# Reshaping a nanobody against a PD-(D/E)XK endonuclease-like protein

A tyrosine on one helix of the target, a PD-(D/E)XK endonuclease-like domain-containing protein, offers a binder both a ring to lean on and a hydroxyl to hydrogen-bond with. Here we alter a nanobody that covers this tyrosine. All structures and outcomes come from computation rather than measurement, so real binding may differ.

Target sequence: METTPTAPDVDHLARLNAHPRDKRITFDPIPHTYTIDGDPTVKYTSVTTWNHSHFEEFDADAIIASMMRSKKWTESKYYGQTPDQIKAGWDKNRDEAAAAGTAMHYDIECFYNECPRENDSVEYQYFKQFVEDYPNLEPYRTEWTVFHEELRISGSIDMVFRNKEDGTLSIYDWKRCREIKKTDRKCSKNPVIEHIPDTNFWHYCLQLNTYKAILESKYGATIRDMYLVCLHPENTNKSYQRIKVLELSDDIHRLFAQRAMELVKEKTD

Starting nanobody: QLQLVESGGGLVQAGGSMRLSCAASRNIESYIVGWHRQAPGKQRELVAKILLDRIDYADSVKGRFTISRDNTKNTVYLQMNSLKVEDTAVYYCAAAYYKGEVSYWGQGTQVTVSS

Computed backbone of the complex, before any changes:
Amino acid sequence: METTPTAPDVDHLARLNAHPRDKRITFDPIPHTYTIDGDPTVKYTSVTTWNHSHFEEFDADAIIASMMRSKKWTESKYYGQTPDQIKAGWDKNRDEAAAAGTAMHYDIECFYNECPRENDSVEYQYFKQFVEDYPNLEPYRTEWTVFHEELRISGSIDMVFRNKEDGTLSIYDWKRCREIKKTDRKCSKNPVIEHIPDTNFWHYCLQLNTYKAILESKYGATIRDMYLVCLHPENTNKSYQRIKVLELSDDIHRLFAQRAMELVKEKTD
Amino acid sequence: QLQLVESGGGLVQAGGSMRLSCAASRNIESYIVGWHRQAPGKQRELVAKILLDRIDYADSVKGRFTISRDNTKNTVYLQMNSLKVEDTAVYYCAAAYYKGEVSYWGQGTQVTVSS
Repeated sequence: METTPTAPDVDHLARLNAHPRDKRITFDPIPHTYTIDGDPTVKYTSVTTWNHSHFEEFDADAIIASMMRSKKWTESKYYGQTPDQIKAGWDKNRDEAAAAGTAMHYDIECFYNECPRENDSVEYQYFKQFVEDYPNLEPYRTEWTVFHEELRISGSIDMVFRNKEDGTLSIYDWKRCREIKKTDRKCSKNPVIEHIPDTNFWHYCLQLNTYKAILESKYGATIRDMYLVCLHPENTNKSYQRIKVLELSDDIHRLFAQRAMELVKEKTD
Repeated sequence: QLQLVESGGGLVQAGGSMRLSCAASRNIESYIVGWHRQAPGKQRELVAKILLDRIDYADSVKGRFTISRDNTKNTVYLQMNSLKVEDTAVYYCAAAYYKGEVSYWGQGTQVTVSS
């Protein structure tokens, strides 16, 4: 009997480990919109957008101007380019990196939903080494859309594993970035978390701790630990890098309190 | 910036067929690409989307519409069969990176289904 091939079933874990709140949220990846309880008039902010708002925006023109003022400018690979040409090259590199990250995330999602795809990329080879080293991590959910209705925040968690011995959960996030930087002189512009450096490591810590807070307060979960797994082809150890995310419970509590007060003010205005 | 240009819209009788095309300014293989539509007085709604080998359709068009793509031409298609008056709308091609918050939209093409 001849059958037509069907698309991979990336919802296997979502069905196996369904949560009652799953029926209350829908996500449209174009234009990246979460709708809760079928009500599009209540606007939710994504976890990533909300956490980015605590830091200054990237200013490409200021960075280019600083490079062009450097006494080493004539030795730069950018020497002879206009600011617009430099920005166009950065945009191209960013787009190519994003495309590679897309393929990586999708293929990992398929792997944990028991529909693995052929992938011979360096990133995926590093991922397979991670799987080999951590065979006892039990997949629980992939791309789990979660929300907090009082705070009007929502997001999608890359990976959640279940810890069999006590039923606690662990949050993992797959990264394809060249460097996870932990220090910088610049810190958050938000007075509530002025001590947090403006680096990608701390941005990721805030992100995963936000997911933890949502899961613990609204989903009845207990989150044991959180990790970043960096899979960039240029990793110097020529494999994955597993980086523990710091606990920021006090910082998240203060940010949630700030958000709650901001939403109350919006109602009375 | 990624640019999307729709073509193929127009007037068609109910029960007829129409094929929409969306030409992208560069390779879109790793994007989520889809078609949305907006009828007069209604909110924009998803019609179909494709990411790599995953395809999803709105219930209202399942079995009648087919999304496909040709990565060598950077083009996504929407084949619309058994058209109904209710399918009358402006159809938009849209794309985003998987997990990306920035989306790219075409200008739209009018599809009008007459009874």

Numbering runs sequentially along each chain, not by an antibody scheme. The tyrosine is target Y106, and the nanobody's CDR2 loop meets it. CDR1 and CDR3 lie along the same helix, while CDR3 and the framework also reach the target loop around I30. Each design is made from the best so far, the incumbent, and compared with it.

## G34L

By the model's reckoning, the G34L variant is a far weaker binder than the incumbent. Binder G34, in CDR1, only grazes target I30. With leucine there, the model cannot place the nanobody reliably, so there are no new contacts to read. Glycine has no side chain, and there may simply be no room for a large one. The starting design stays.

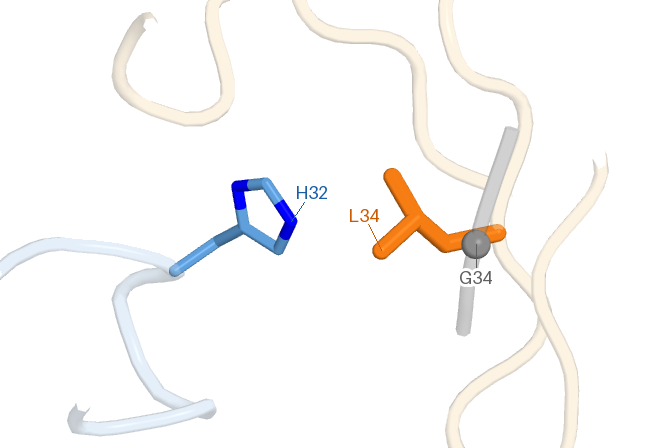
G34L is shown near target H32, with the old residue in gray, the new side chain in orange and the target in blue. These views use one predicted model apiece and draw its polar contacts as dashes; the text goes by what most predictions agree on, which may be fewer bonds.

## Y98L and G100S

Y98L with G100S leaves the nanobody a stronger predicted binder. In CDR3, Y98 rests against target T102 and H105, whereas L98 keeps the T102 contact and adds a backbone hydrogen bond to it. Binder position 100 gives up its backbone hydrogen bond to target H32 and only brushes that residue and P29.

CDR2 also gains contacts with target Y106, R117 and P8, which suggests that the nanobody settles differently. Neither change can be credited alone, and both pass into the new incumbent.

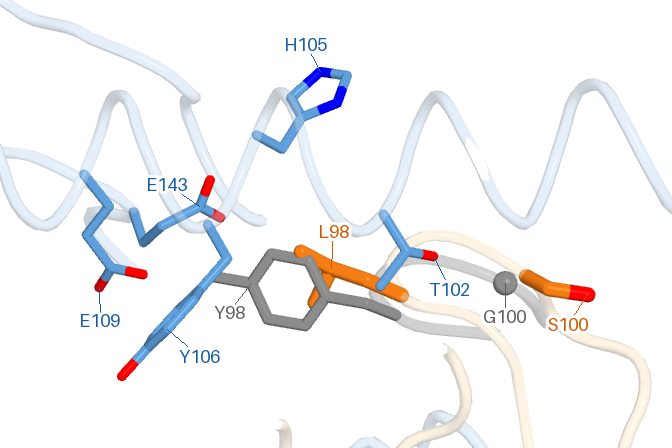
Y98L and G100S are shown with target T102, H105, Y106, E109 and E143.

## I50V

Applied to the incumbent, I50V is about neutral for predicted binding. Either side chain at this CDR2 position sits against target P5, so isoleucine's extra carbon seems to add little. The incumbent keeps I50.

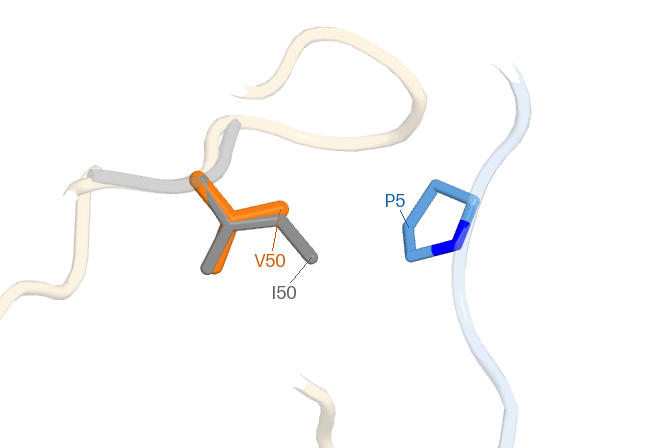
I50V is shown beside target P5.

## S30L and A95W

The computed effect of S30L with A95W is unfavorable for binding. In CDR1, leucine meets target A99 just as serine does. In CDR3, tryptophan only skims target I30, like the alanine it replaces. Elsewhere, binder R54 gains a salt bridge to target D11, but some packing against target R117 and E2 disappears. The added bulk finds no new partner and may shift the fit. Both changes are dropped.

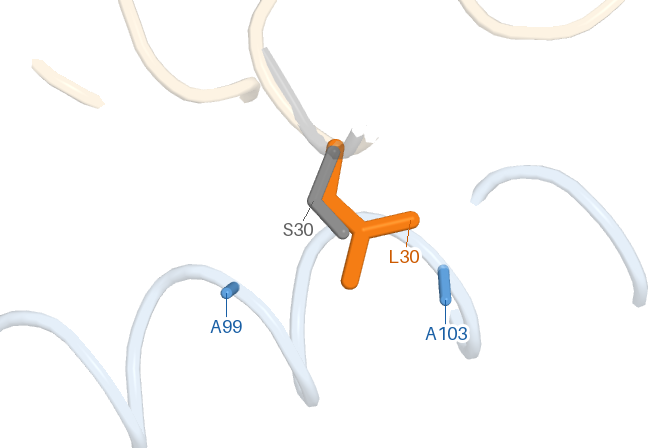
S30L is shown with target A99 and A103.

## Y97R

With Y97R, the modelled nanobody appears to bind much less tightly. Binder Y97, in CDR3, hydrogen-bonds to target D95 and lies across D95, A98 and A99. Arginine forms a salt bridge with D95 but leaves the alanines, and other binder residues lose contacts with target E2, D28 and P29. A charge pair apparently cannot replace a ring covering this flat stretch of helix. Y97 stays.

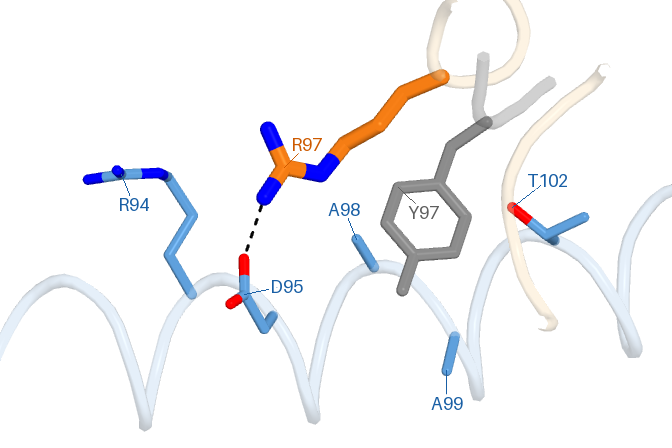
Y97R is shown with target R94, D95, A98, A99 and T102.

## D53S and I55L

The model rates the variant with D53S and I55L a weaker binder than the incumbent. In CDR2, D53 nestles among target P8, Y106 and R117, with a hydrogen bond to the tyrosine and a salt bridge to the arginine. Serine hydrogen-bonds to both but loses the charge pair and the packing. Neighboring binder residues also lose touch with target R117 and P8, although binder R54 gains a salt bridge to target D11.

Binder position 55 meets target P5 either way, so D53S is the likelier cause, though it is not tested alone. Neither change is kept.

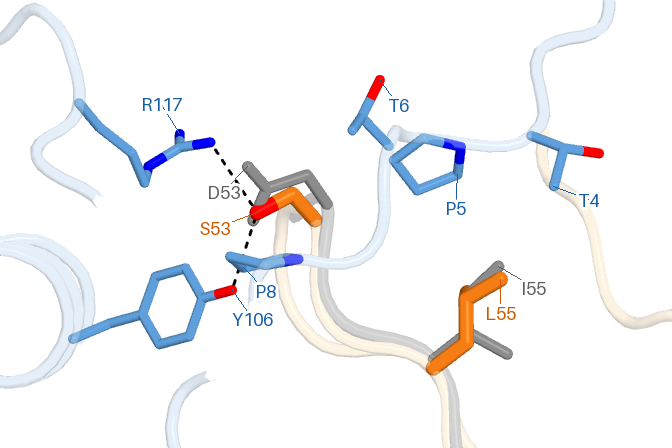
D53S and I55L are shown with target P5, P8, Y106 and R117.

## L51V and Y97L

L51V with Y97L leaves the nanobody a far weaker binder in the prediction. In CDR2, L51 spans target T102 and Y106, while the shorter valine hardly reaches Y106. Binder L97 still covers target D95, A98 and A99 but has no hydroxyl for the hydrogen bond. Contacts with target D28, R117 and P8 also lapse. Either change could be responsible, and both are discarded.

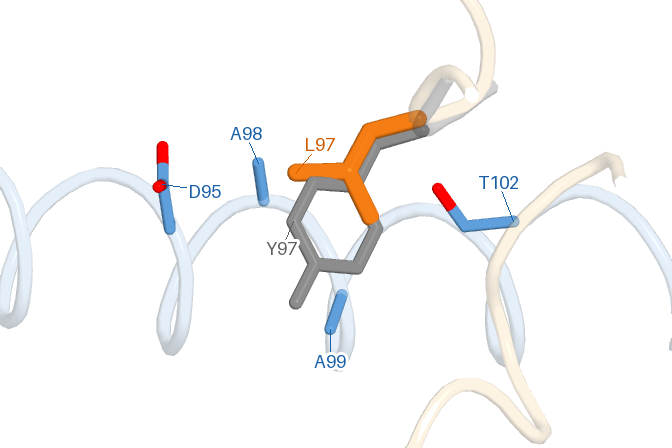
Y97L is shown with target D95, A98, A99 and T102.

## L51N and D53W

Applied to the incumbent, L51N and D53W strongly disfavor predicted binding. Binder L51 and D53 both engage target Y106, and D53 also pairs with target R117. The variant yields no trustworthy complex, so we can only infer that a polar group at a greasy contact, a bulky ring in place of a charge, or both, spoil the fit. The incumbent stands.

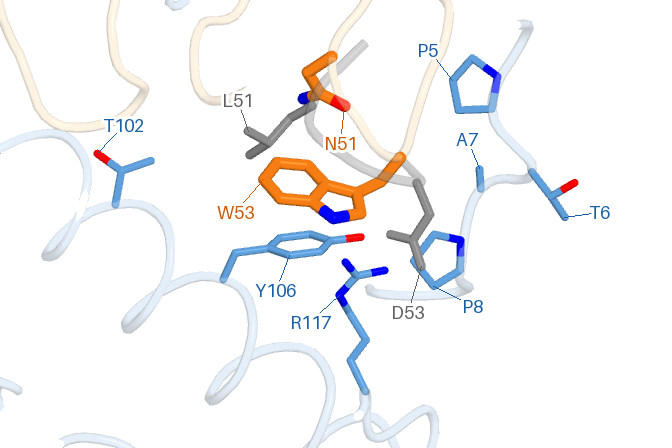
L51N and D53W are shown with target P5, P8, T102, Y106 and R117.

## A94I and E101T

The expected effect of A94I with E101T is roughly neutral for binding. In CDR3, isoleucine turns a faint touch on target I30 into full contact. Threonine stays against target H32 but loses glutamate's hydrogen bonds to target S46, T48 and T49, and the framework loses contacts with target I30 and P31. Gains and losses may cancel. Neither change is adopted.

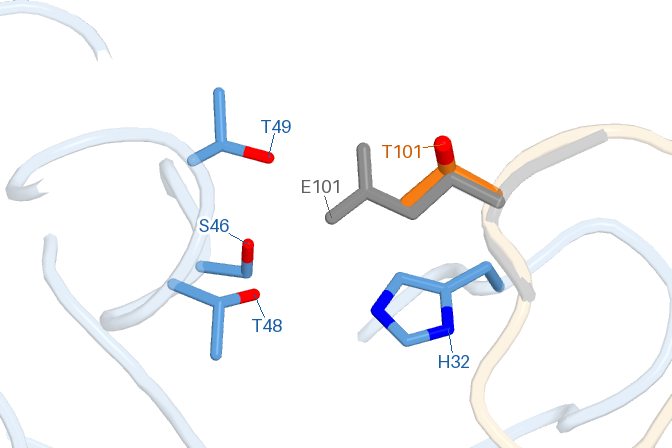
E101T is shown with target H32, S46, T48 and T49.

## A95L and L98Y

With A95L and L98Y, the nanobody is predicted to bind far less tightly. Binder L95 remains at the fringe of target I30. The restored Y98 reaches target H105 and hydrogen-bonds to target E143, but the backbone bond to target T102 goes, as do CDR2 contacts with target R117, P8 and E109. This partly reverses the earlier gains, although bulk at binder position 95 may share the blame. The incumbent is unchanged.

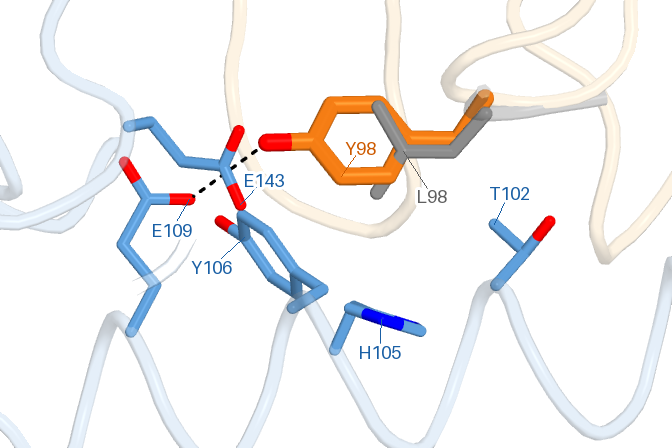
L98Y is shown with target T102, H105, Y106, E109 and E143.

## S30Y and Y31F

By the model's reckoning, the variant with S30Y and Y31F is a stronger binder than the incumbent. In CDR1, S30 meets only target A99, whereas tyrosine extends to A103, one helical turn along. Binder F31 loses tyrosine's hydrogen bond to target D95. Covering the small, nonpolar alanines plausibly outweighs that loss, but the changes are not tested separately. This design becomes the incumbent.

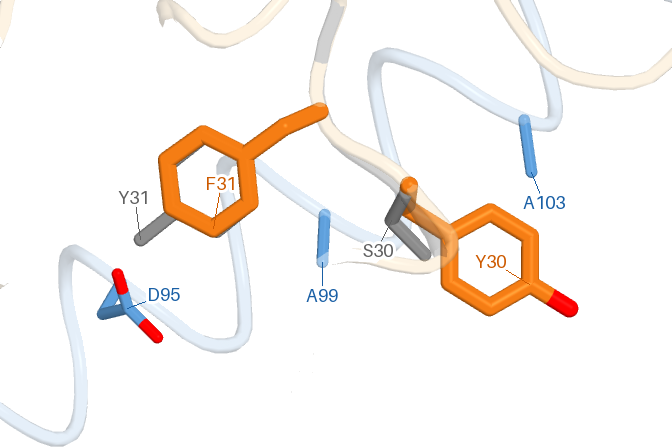
S30Y and Y31F are shown with target D95, A99 and A103.

## L52E

L52E leaves the nanobody a weaker predicted binder. In CDR2, L52 leans on target Y106 and R117. Glutamate keeps both contacts and adds a salt bridge to R117, so the contacts alone do not explain the decline. Stripping water from a carboxylate next to the binder's acidic D53 may cost more than the bridge returns. L52 stays.

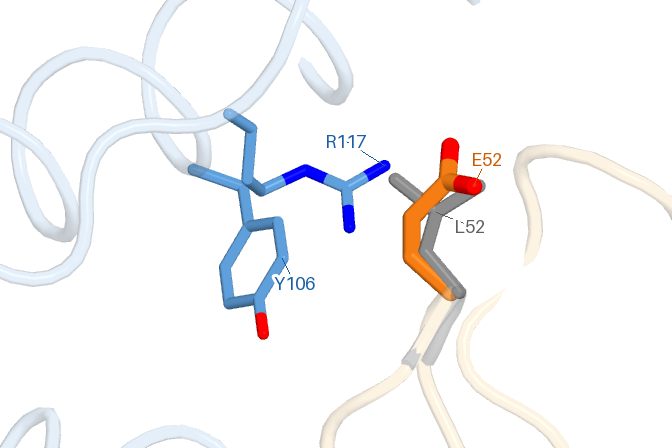
L52E is shown with target Y106 and R117.

## V102D

Applied to the incumbent, V102D favors binding in the model. Binder V102, in CDR3, has no consistent contact with the target, and aspartate only brushes target I30. These contacts do not account for the gain, which might come from an effect on the loop's shape. V102D joins the incumbent.

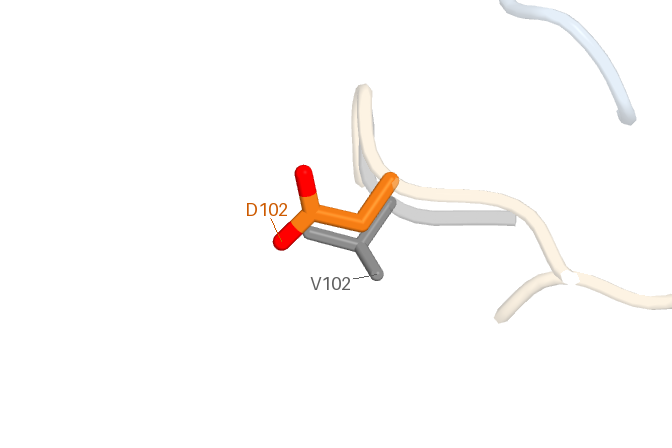
V102D is shown with no target residue close enough to draw.

## L98I

The computed effect of L98I is about neutral for binding. Isoleucine preserves the packing and backbone hydrogen bond at target T102 but lets go of target H105, which suggests that this position can spare the histidine contact. The incumbent keeps L98.

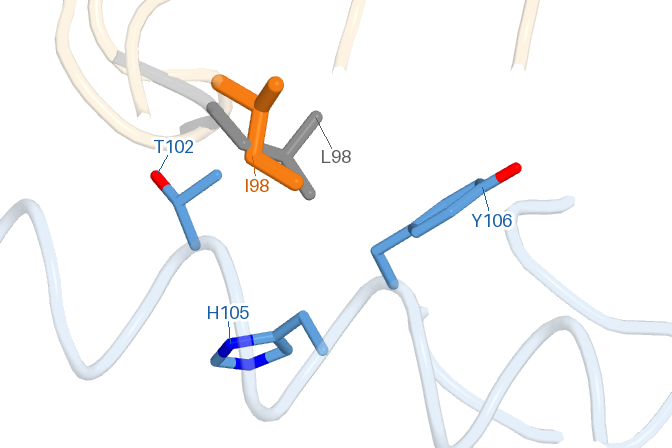
L98I is shown with target T102, H105 and Y106.

## L98F and S100D

With L98F and S100D, the modelled nanobody appears to bind about as tightly. Phenylalanine retains leucine's contacts, including the backbone bond to target T102, and also reaches target E143. Binder position 100 stays at the edge of the interface. A ring therefore seems acceptable at binder position 98, at least in this pairing. Neither change is carried forward.

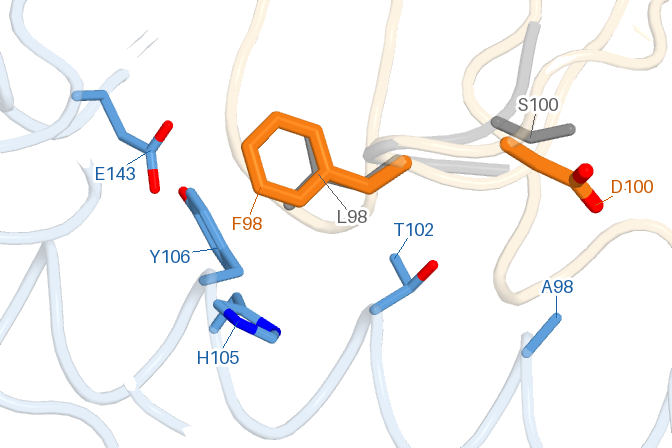
L98F and S100D are shown with target A98, T102, H105, Y106 and E143.

## The resulting design

The best design carries S30Y, Y31F, Y98L, G100S and V102D. It is predicted to bind far better than the starting nanobody, and its interface is modelled with confidence.

Final sequence: QLQLVESGGGLVQAGGSMRLSCAASRNIEYFIVGWHRQAPGKQRELVAKILLDRIDYADSVKGRFTISRDNTKNTVYLQMNSLKVEDTAVYYCAAAYLKSEDSYWGQGTQVTVSS

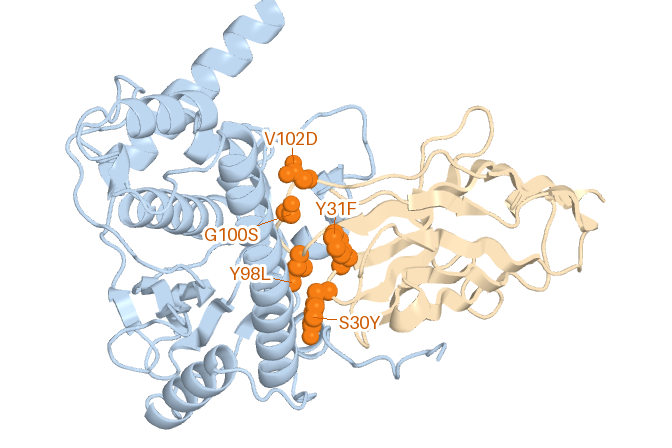
The whole final complex is shown with the target in pale blue, the binder in pale orange and the changed side chains as orange spheres.

## What this target wants

The predictions favor a binder that covers the target helix from D95 to Y106. Tyrosine suits binder position 97, where it combines a ring over alanines with a hydrogen bond to target D95. Tyrosine at binder position 30, tested together with F31, extends that cover. Binder position 98 accepts leucine, isoleucine or, alongside D100, phenylalanine, all nonpolar residues that keep the backbone bond to target T102.

Around target Y106 and R117, the favored designs have leucines at binder positions 51 and 52 and aspartate at 53. Aspartate is also preferred to valine at binder position 102, for unclear reasons. Binder K99 pairs with target E143 and D158 in both the starting and final models, but its importance is untested.

The predictions disfavor leucine at binder position 34, and both designs that enlarge binder A95 fare worse, though each carries a second change. They also caution against trading a well-seated ring or leucine for a charge: Y97R and L52E each gain a salt bridge, yet each is expected to weaken binding.